# Fitting a minibinder to an AsnC/Lrp ligand-binding domain

The surface this binder covers is part helix and part β-strand, with hydrophobic side chains lying among polar and charged ones. It belongs to a bacterial protein containing the ligand-binding domain of the AsnC/Lrp transcription regulators.

Target sequence: MVQAYVLIRILPGKLSEALTQIQRTPGVKMAHAVTGPTDIIAYVETESMDTLGRMIVSRFQETPGVTRTTTCVVTPVSSA

Starting 75-residue minibinder: SKYERLLKKALKIVAEVAEKVLKKLDGKVSPEIFEEYVRNLIDDAVFFAKYGSESQVPTFRQMLEEFGKAFVEQN

Predicted complex (target, then binder):
């Protein structure tokens, strides 16, 4: 199971449409429009890194209005 | 600085992945589409350099490699 947060920037006027499409994408557990430098933050869970890559490149980046994505894969925290 | 070290590593990975993608596509995608793809990879690299850590480099590499595979499959 791969877990990631995706920071998504949207063209003005496209936020509602893009948010709806992202929320409907299989593997997206939460997606919200937020304040700050990015427009949407999504939390996703996928079976593998391969599945995550296809979600980001083929689904999110192809969603009308999405201009940029930044993907943050969840990693373990070292106990130092 | 930590930022500079991580950025150098992250950008090297971007270059490696982008080169492999270019070779595999062999002109099958327009320069504009490829540039948009690379721009997103650079955004990932900059963000990773600012906020990531050395221990996360292998995961970051794997992520970018899978983005490259997905881009090739898409096109």
């Amino acid at each position: 199971m791969v877990q990631a947060y995706v920071l998504i920037r949207i063209l003005p006027g496209k936020l509602s449409e893009a948010l709806t499409q992202i929320q409907r994408t299989p593997g997206v557990k939460m997606a919200h429009a937020v304040t700050g430098p990015t427009d949407i933050i999504a939390y996703v869970e996928t079976e593998s890194m391969d599945t995550l890559g296809r979600m980001i490149v083929s689904r999110f980046q192809e969603t009308p209005g999405v201009t940029r994505t930044t993907t943050c894969v969840v990693t373990p925290v070292s106990s130092a | 600085s930590k930022y500079e070290r991580l950025l150098k590593k992250a950008l090297k990975i971007v270059a490696e992945v982008a080169e492999k993608v270019l070779k595999k596509l062999d002109g099958k995608v327009s320069p504009e589409i490829f540039e948009e793809y690379v721009r997103n990879l650079i955004d990932d690299a900059v963000f990773f350099a600012k906020y990531g850590s050395e221990s996360q480099v292998p995961t970051f590499r794997q992520m970018l490699e899978e983005f490259g595979k997905a881009f090739v499959e898409q096109n």

Binder helix 2 lies along the target strand from Arg68 to Cys72. Binder helix 3 covers the target's helical stretch from Met49 to Ser58 and reaches its Val73 and Thr75. All structures and binding effects here are computed, not measured in a laboratory. Each mutant is built on the best design so far, the current lead, and compared with it.

## 1. R39K

Problem: Binder Arg39, on helix 2, rests against target Arg68, putting like charges close together. What does R39K do?

Solution: The edit is predicted to be neutral, so Arg39 stays. Lysine only grazes target Arg68, and any relief from repulsion may be offset by lost packing.

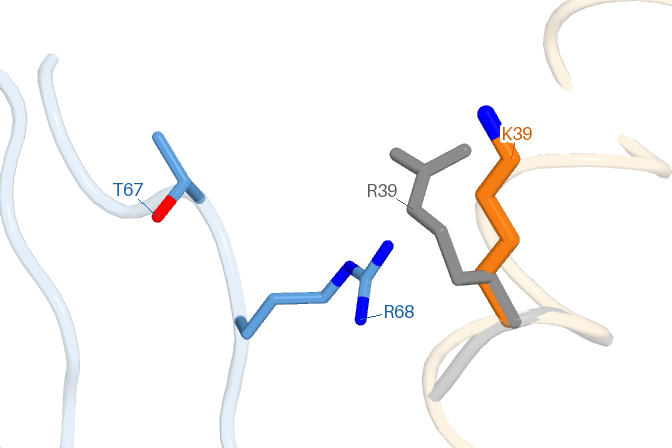
R39K beside target Thr67 and Arg68, with the old side chain gray, the new one orange and target residues blue. These views use one predicted model apiece and draw its polar contacts as dashes; the discussion ignores those that don't recur across predictions.

## 2. D43W

Problem: Binder Asp43, on helix 2, forms a salt bridge with target Arg68. How does D43W fare?

Solution: It is predicted to be severely harmful and is dropped. The mutant cannot be placed reliably on the target, so its contacts are unknown. Tryptophan is probably too bulky to sit against the strand.

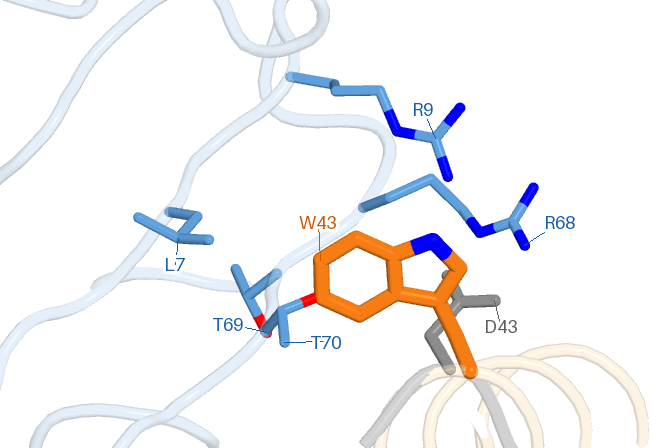
D43W laid onto the earlier design's pose, near target Leu7, Arg68 and Thr70.

## 3. N40S

Problem: Binder Asn40, on helix 2, touches target Gln61 and hydrogen-bonds to the backbone of target Thr69. What follows from N40S?

Solution: The mutant comes out behind in the prediction, and Asn40 stays. Serine makes no lasting contact, and binder Asp44 loses its bond to the backbone of target Thr71. Serine seems too short to hold the helix to the strand.

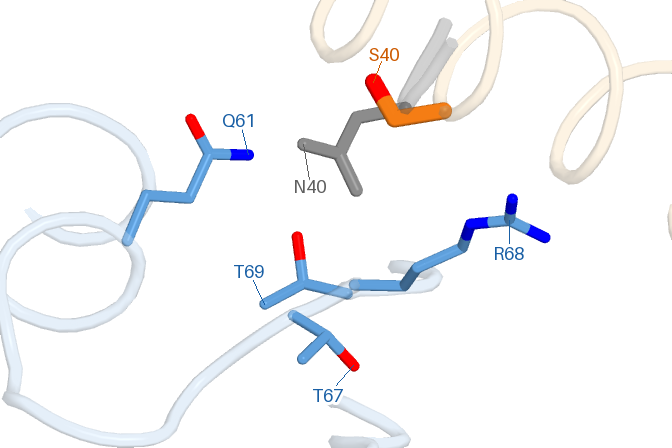
N40S with target Gln61, Arg68 and Thr69.

## 4. F47H

Problem: Binder Phe47, on helix 2, covers target Leu7, Thr70 and Cys72. What happens when F47H changes the ring?

Solution: This is computed to be unfavorable, so Phe47 remains. Histidine keeps only target Thr70. Despite contacts gained along helix 3, the smaller, polar ring probably suits this largely hydrophobic patch less well.

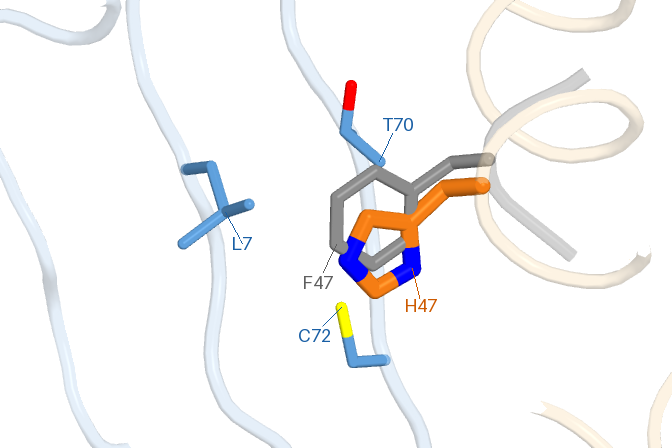
F47H with target Leu7, Thr70 and Cys72.

## 5. E66A

Problem: Binder Glu66, on helix 3, lies against target Met49 and Asp50, sharing the latter's negative charge. What is the effect of E66A?

Solution: It is predicted to be beneficial, and the mutant becomes the current lead. Alanine still touches target Met49, which binder Met63 now reaches too, and binder Lys69 gains a salt bridge with target Asp50. Trimming glutamate likely removes repulsion and makes room for these neighbors.

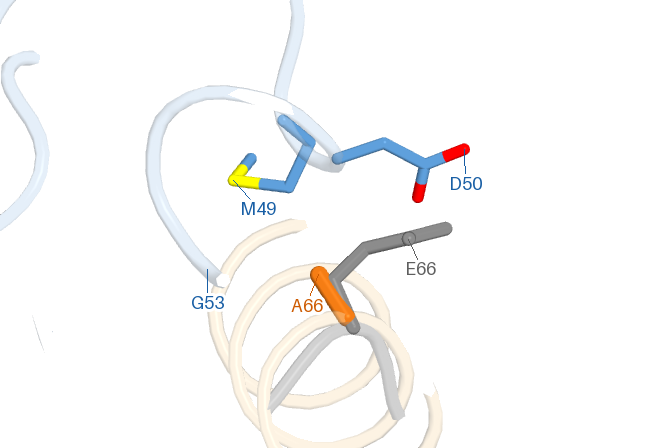
E66A with target Met49, Asp50 and Gly53.

## 6. Q74A

Problem: Binder Gln74, near the end of helix 3, now hydrogen-bonds to target Ser58 and Glu62. Does Q74A matter?

Solution: The edit is predicted to be harmless but brings no gain, so it is not kept. Alanine merely brushes target Ser58. The lost bonds may be worth little because water can replace them.

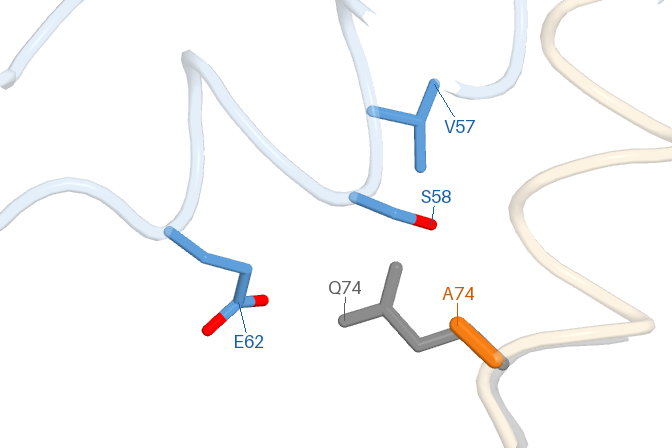
Q74A with target Val57, Ser58 and Glu62.

## 7. F67Y

Problem: Binder Phe67, on helix 3, sits among target Gly53, Ile56, Val57 and Thr71. What comes of adding a hydroxyl through F67Y?

Solution: The change is predicted to be deleterious and is set aside. Tyrosine hydrogen-bonds to target Thr71, but binder Asn40 and Asp44 lose their bonds to the target backbone. The longer rigid side chain may nudge helix 2 off the strand.

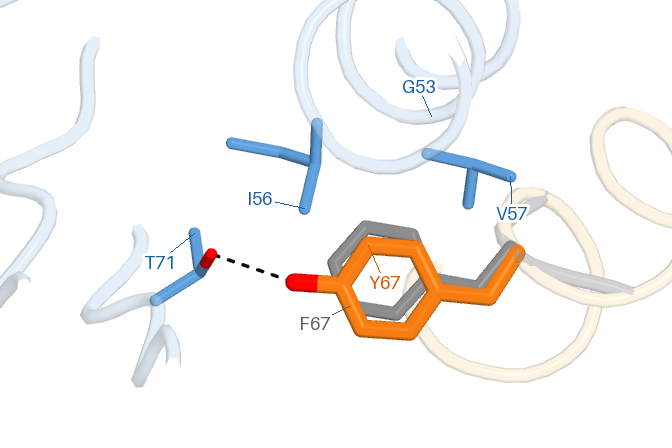
F67Y with target Gly53, Ile56, Val57 and Thr71.

## 8. A66H

Problem: Binder Ala66 touches target Met49. Where does A66H leave the design?

Solution: It comes out behind in the prediction, so alanine stays. Histidine adds a hydrogen bond to target Asp50, yet binder Asn40 and Asp44 again lose their hold on the target backbone. Extra bulk here plausibly shifts the whole binder.

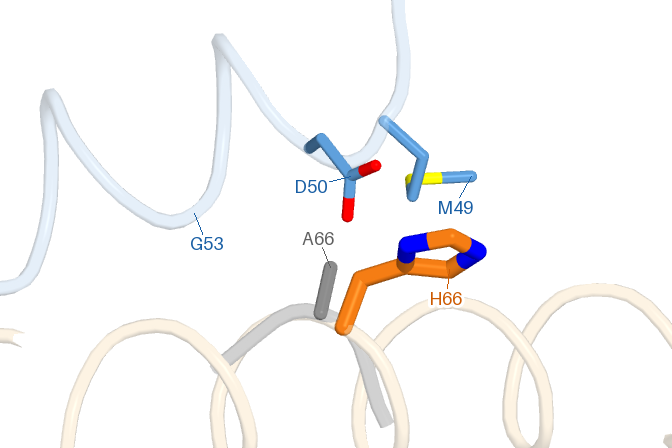
A66H with target Met49, Asp50 and Gly53.

## 9. Y37F

Problem: Binder Tyr37, on helix 2, has no consistent contact with the target. What should we expect from Y37F?

Solution: The edit is predicted to be helpful and joins the current lead. Phenylalanine only skims target Val57, so the contacts do not explain the gain. Losing the hydroxyl might improve the binder's own packing.

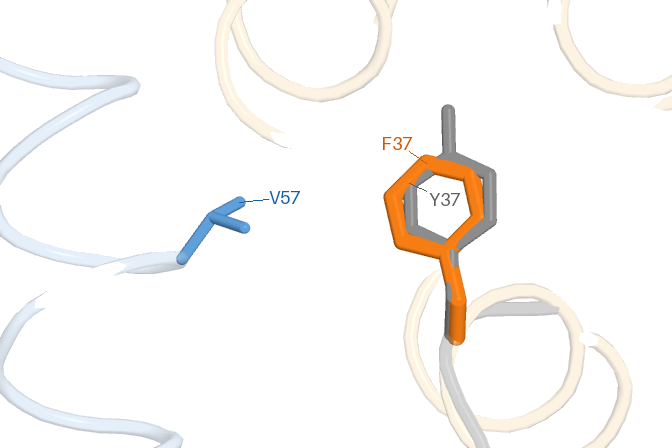
Y37F with target Val57.

## 10. D43S, T59V and F71M

Problem: Binder Asp43 pairs with target Arg68. On helix 3, binder Thr59 touches target Val73 and Thr75, and binder Phe71 touches target Val57. How do D43S, T59V and F71M perform together?

Solution: The combination is computed to be favorable, and all three edits carry forward. Serine gives up the salt bridge, stays against target Arg68 and hydrogen-bonds to target Thr70. Valine and methionine keep their predecessors' partners. A small polar residue may fit the strand better, but this mutant alone cannot assign credit.

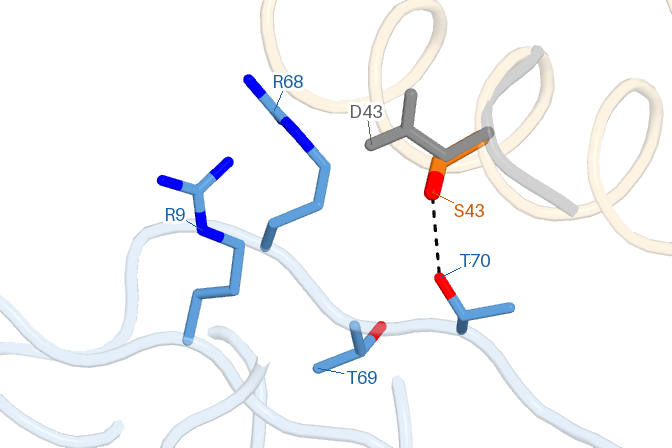
D43S with target Arg68, Thr69 and Thr70.

## 11. E36Q, K69Y and M71V

Problem: Binder Glu36, on helix 2, and Lys69, on helix 3, form salt bridges with target Arg68 and Asp50, respectively. Binder Met71 touches target Val57. What do E36Q, K69Y and M71V do?

Solution: This mutant comes out far behind in the prediction and is discarded. None of the new side chains holds a contact with the target. Lost charge pairing and lost hydrophobic reach could both contribute, in unknown shares.

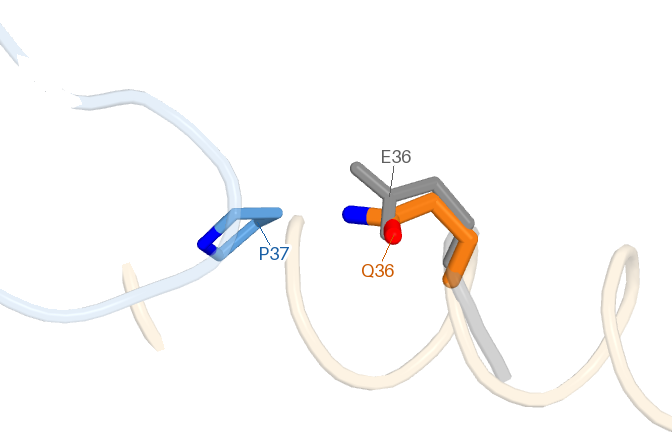
E36Q near target Pro37, with the old binder laid onto the new pose.

## 12. A66Y

Problem: Binder Ala66 still rests on target Met49. How does A66Y compare?

Solution: Tyrosine is predicted to be harmful and is not adopted. It touches target Met49 and Asp50, while binder Glu73 ends up near the like charge of that aspartate. With glutamate, histidine and tyrosine all trailing alanine, small size appears to matter here.

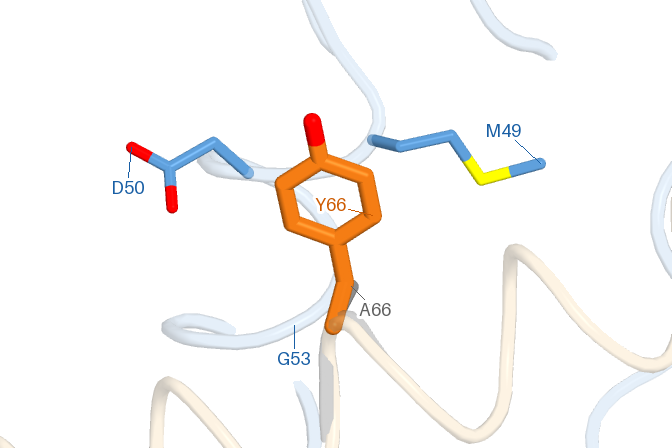
A66Y with target Met49, Asp50 and Gly53.

## 13. V59T, M71F and Q74A

Problem: Binder Val59 meets target Val73 and Thr75, binder Met71 meets target Val57, and binder Gln74 bonds to target Ser58 and Glu62. What results from V59T, M71F and Q74A?

Solution: Together they are predicted to be neutral, and the current lead stands. The restored threonine and phenylalanine keep the same partners, while alanine hardly reaches target Ser58. Since Q74A alone also makes little difference, D43S is the likely source of the gain in mutant 10.

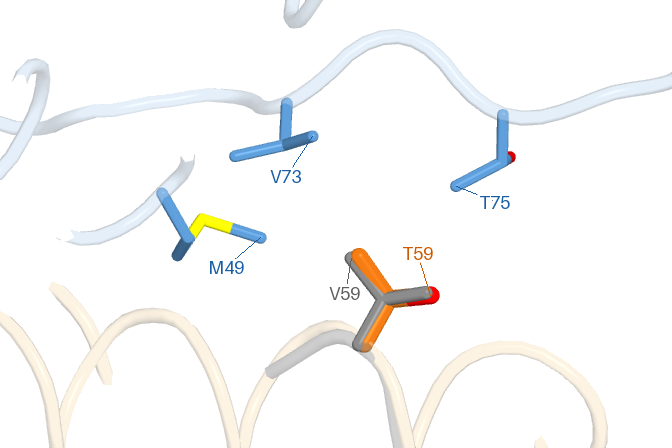
V59T with target Met49, Val73 and Thr75.

## 14. F67K

Problem: Binder Phe67 contacts target Gly53, Ile56, Val57 and Thr71. What happens with F67K?

Solution: The swap is predicted to be harmless, though without a gain Phe67 stays. Lysine lies against target Ile56 and Val57 and hydrogen-bonds to target Thr71. Its flexible carbon chain may stand in for the ring while placing a polar tip more easily than rigid tyrosine can.

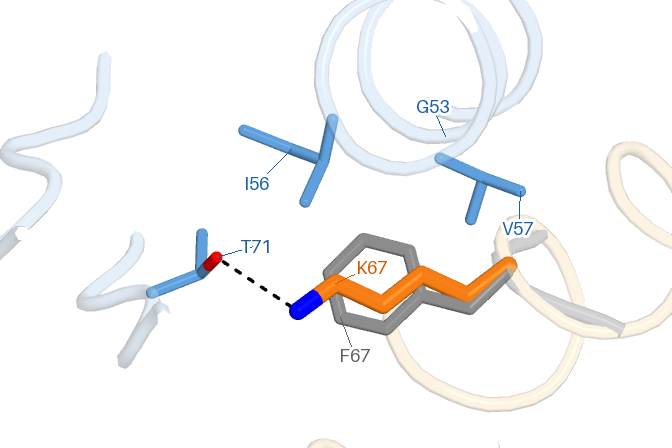
F67K with target Gly53, Ile56, Val57 and Thr71.

## 15. Q56Y

Problem: Binder Gln56, on helix 3, hydrogen-bonds to Thr75 in a target loop. How does Q56Y turn out?

Solution: It is computed to be unfavorable, so glutamine remains. Tyrosine leans on target Thr75 without the bond, and binder Val59 loses touch with that residue. The ring seems a poor exchange for both interactions.

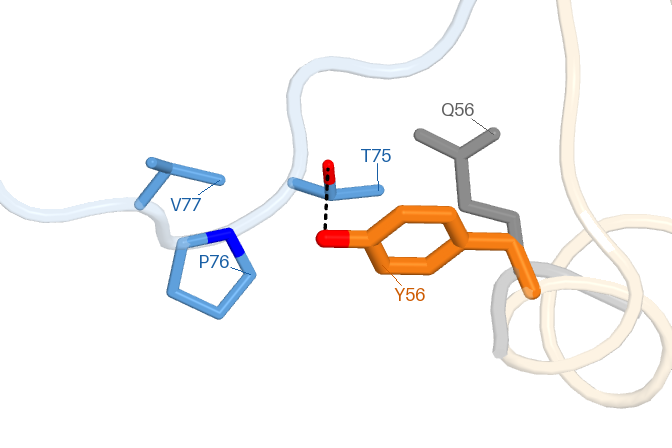
Q56Y with target Thr75, Pro76 and Val77.

## 16. D44L, V59A and A70T

Problem: Binder Asp44, on helix 2, bonds to the backbone of target Thr71. On helix 3, binder Val59 touches target Val73 and Thr75, and binder Ala70 sits against target Gly53, Arg54 and Val57. What do D44L, V59A and A70T bring?

Solution: The set is predicted to be strongly deleterious and is rejected. No dependable bound arrangement emerges, so contacts cannot explain the result. Leucine's side chain cannot hydrogen-bond, alanine offers less packing and threonine may crowd the target helix, but no single edit can be blamed.

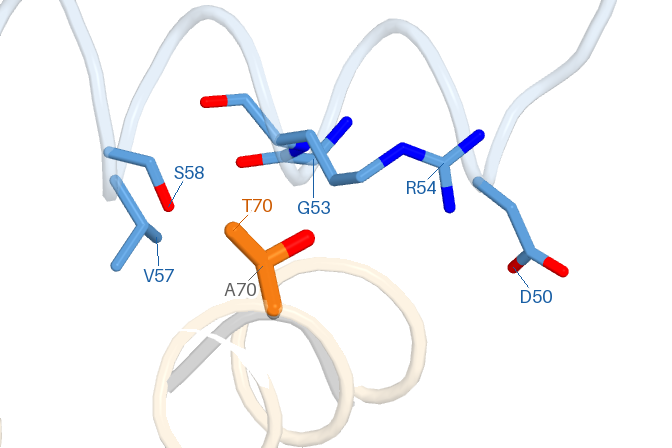
A70T laid onto the earlier design's pose, near target Gly53, Arg54 and Val57.

## What this target wants from a binder

The best design overall is mutant 10, which carries Y37F, D43S, T59V, E66A and F71M. It comes out far ahead of the start in the prediction, with a confidently modelled interface.

Final sequence: SKYERLLKKALKIVAEVAEKVLKKLDGKVSPEIFEEFVRNLISDAVFFAKYGSESQVPVFRQMLEAFGKAMVEQN

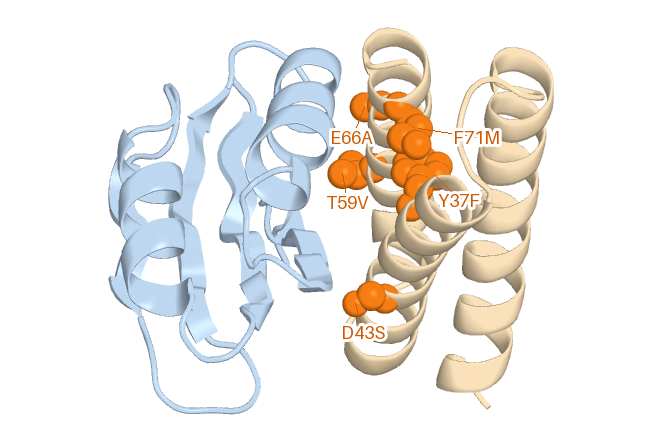
The final complex, with the target pale blue, the binder pale orange and side chains that differ from the start as orange spheres.

Along the target strand, the predictions favor polar side chains of the appropriate reach. Binder Asn40 and Asp44 bond to the target backbone, and a small Ser43 bonds to target Thr70. Beside them, binder Phe47 supplies a hydrophobic ring for target Leu7 and Cys72. Phenylalanine is also preferred to tyrosine at binder position 37.

Over the target helix, they favor alanine at binder position 66 and a side chain at 67 that can lie against target Ile56 and Val57, whether phenylalanine or lysine. At the target loop, they favor the hydrogen bond of binder Gln56. The best design also pairs binder Glu36, Lys69 and Glu73 with target Arg68, Asp50 and Arg54, respectively, though none of these bridges is tested alone. Binder positions 39 and 74 tolerate the substitutions tried.

The predictions argue against bulk at binder positions 43 and 66, serine at 40, histidine at 47 and tyrosine at 56 or 67. They also disfavor gaining a local hydrogen bond at the cost of the binder's hold on the target backbone.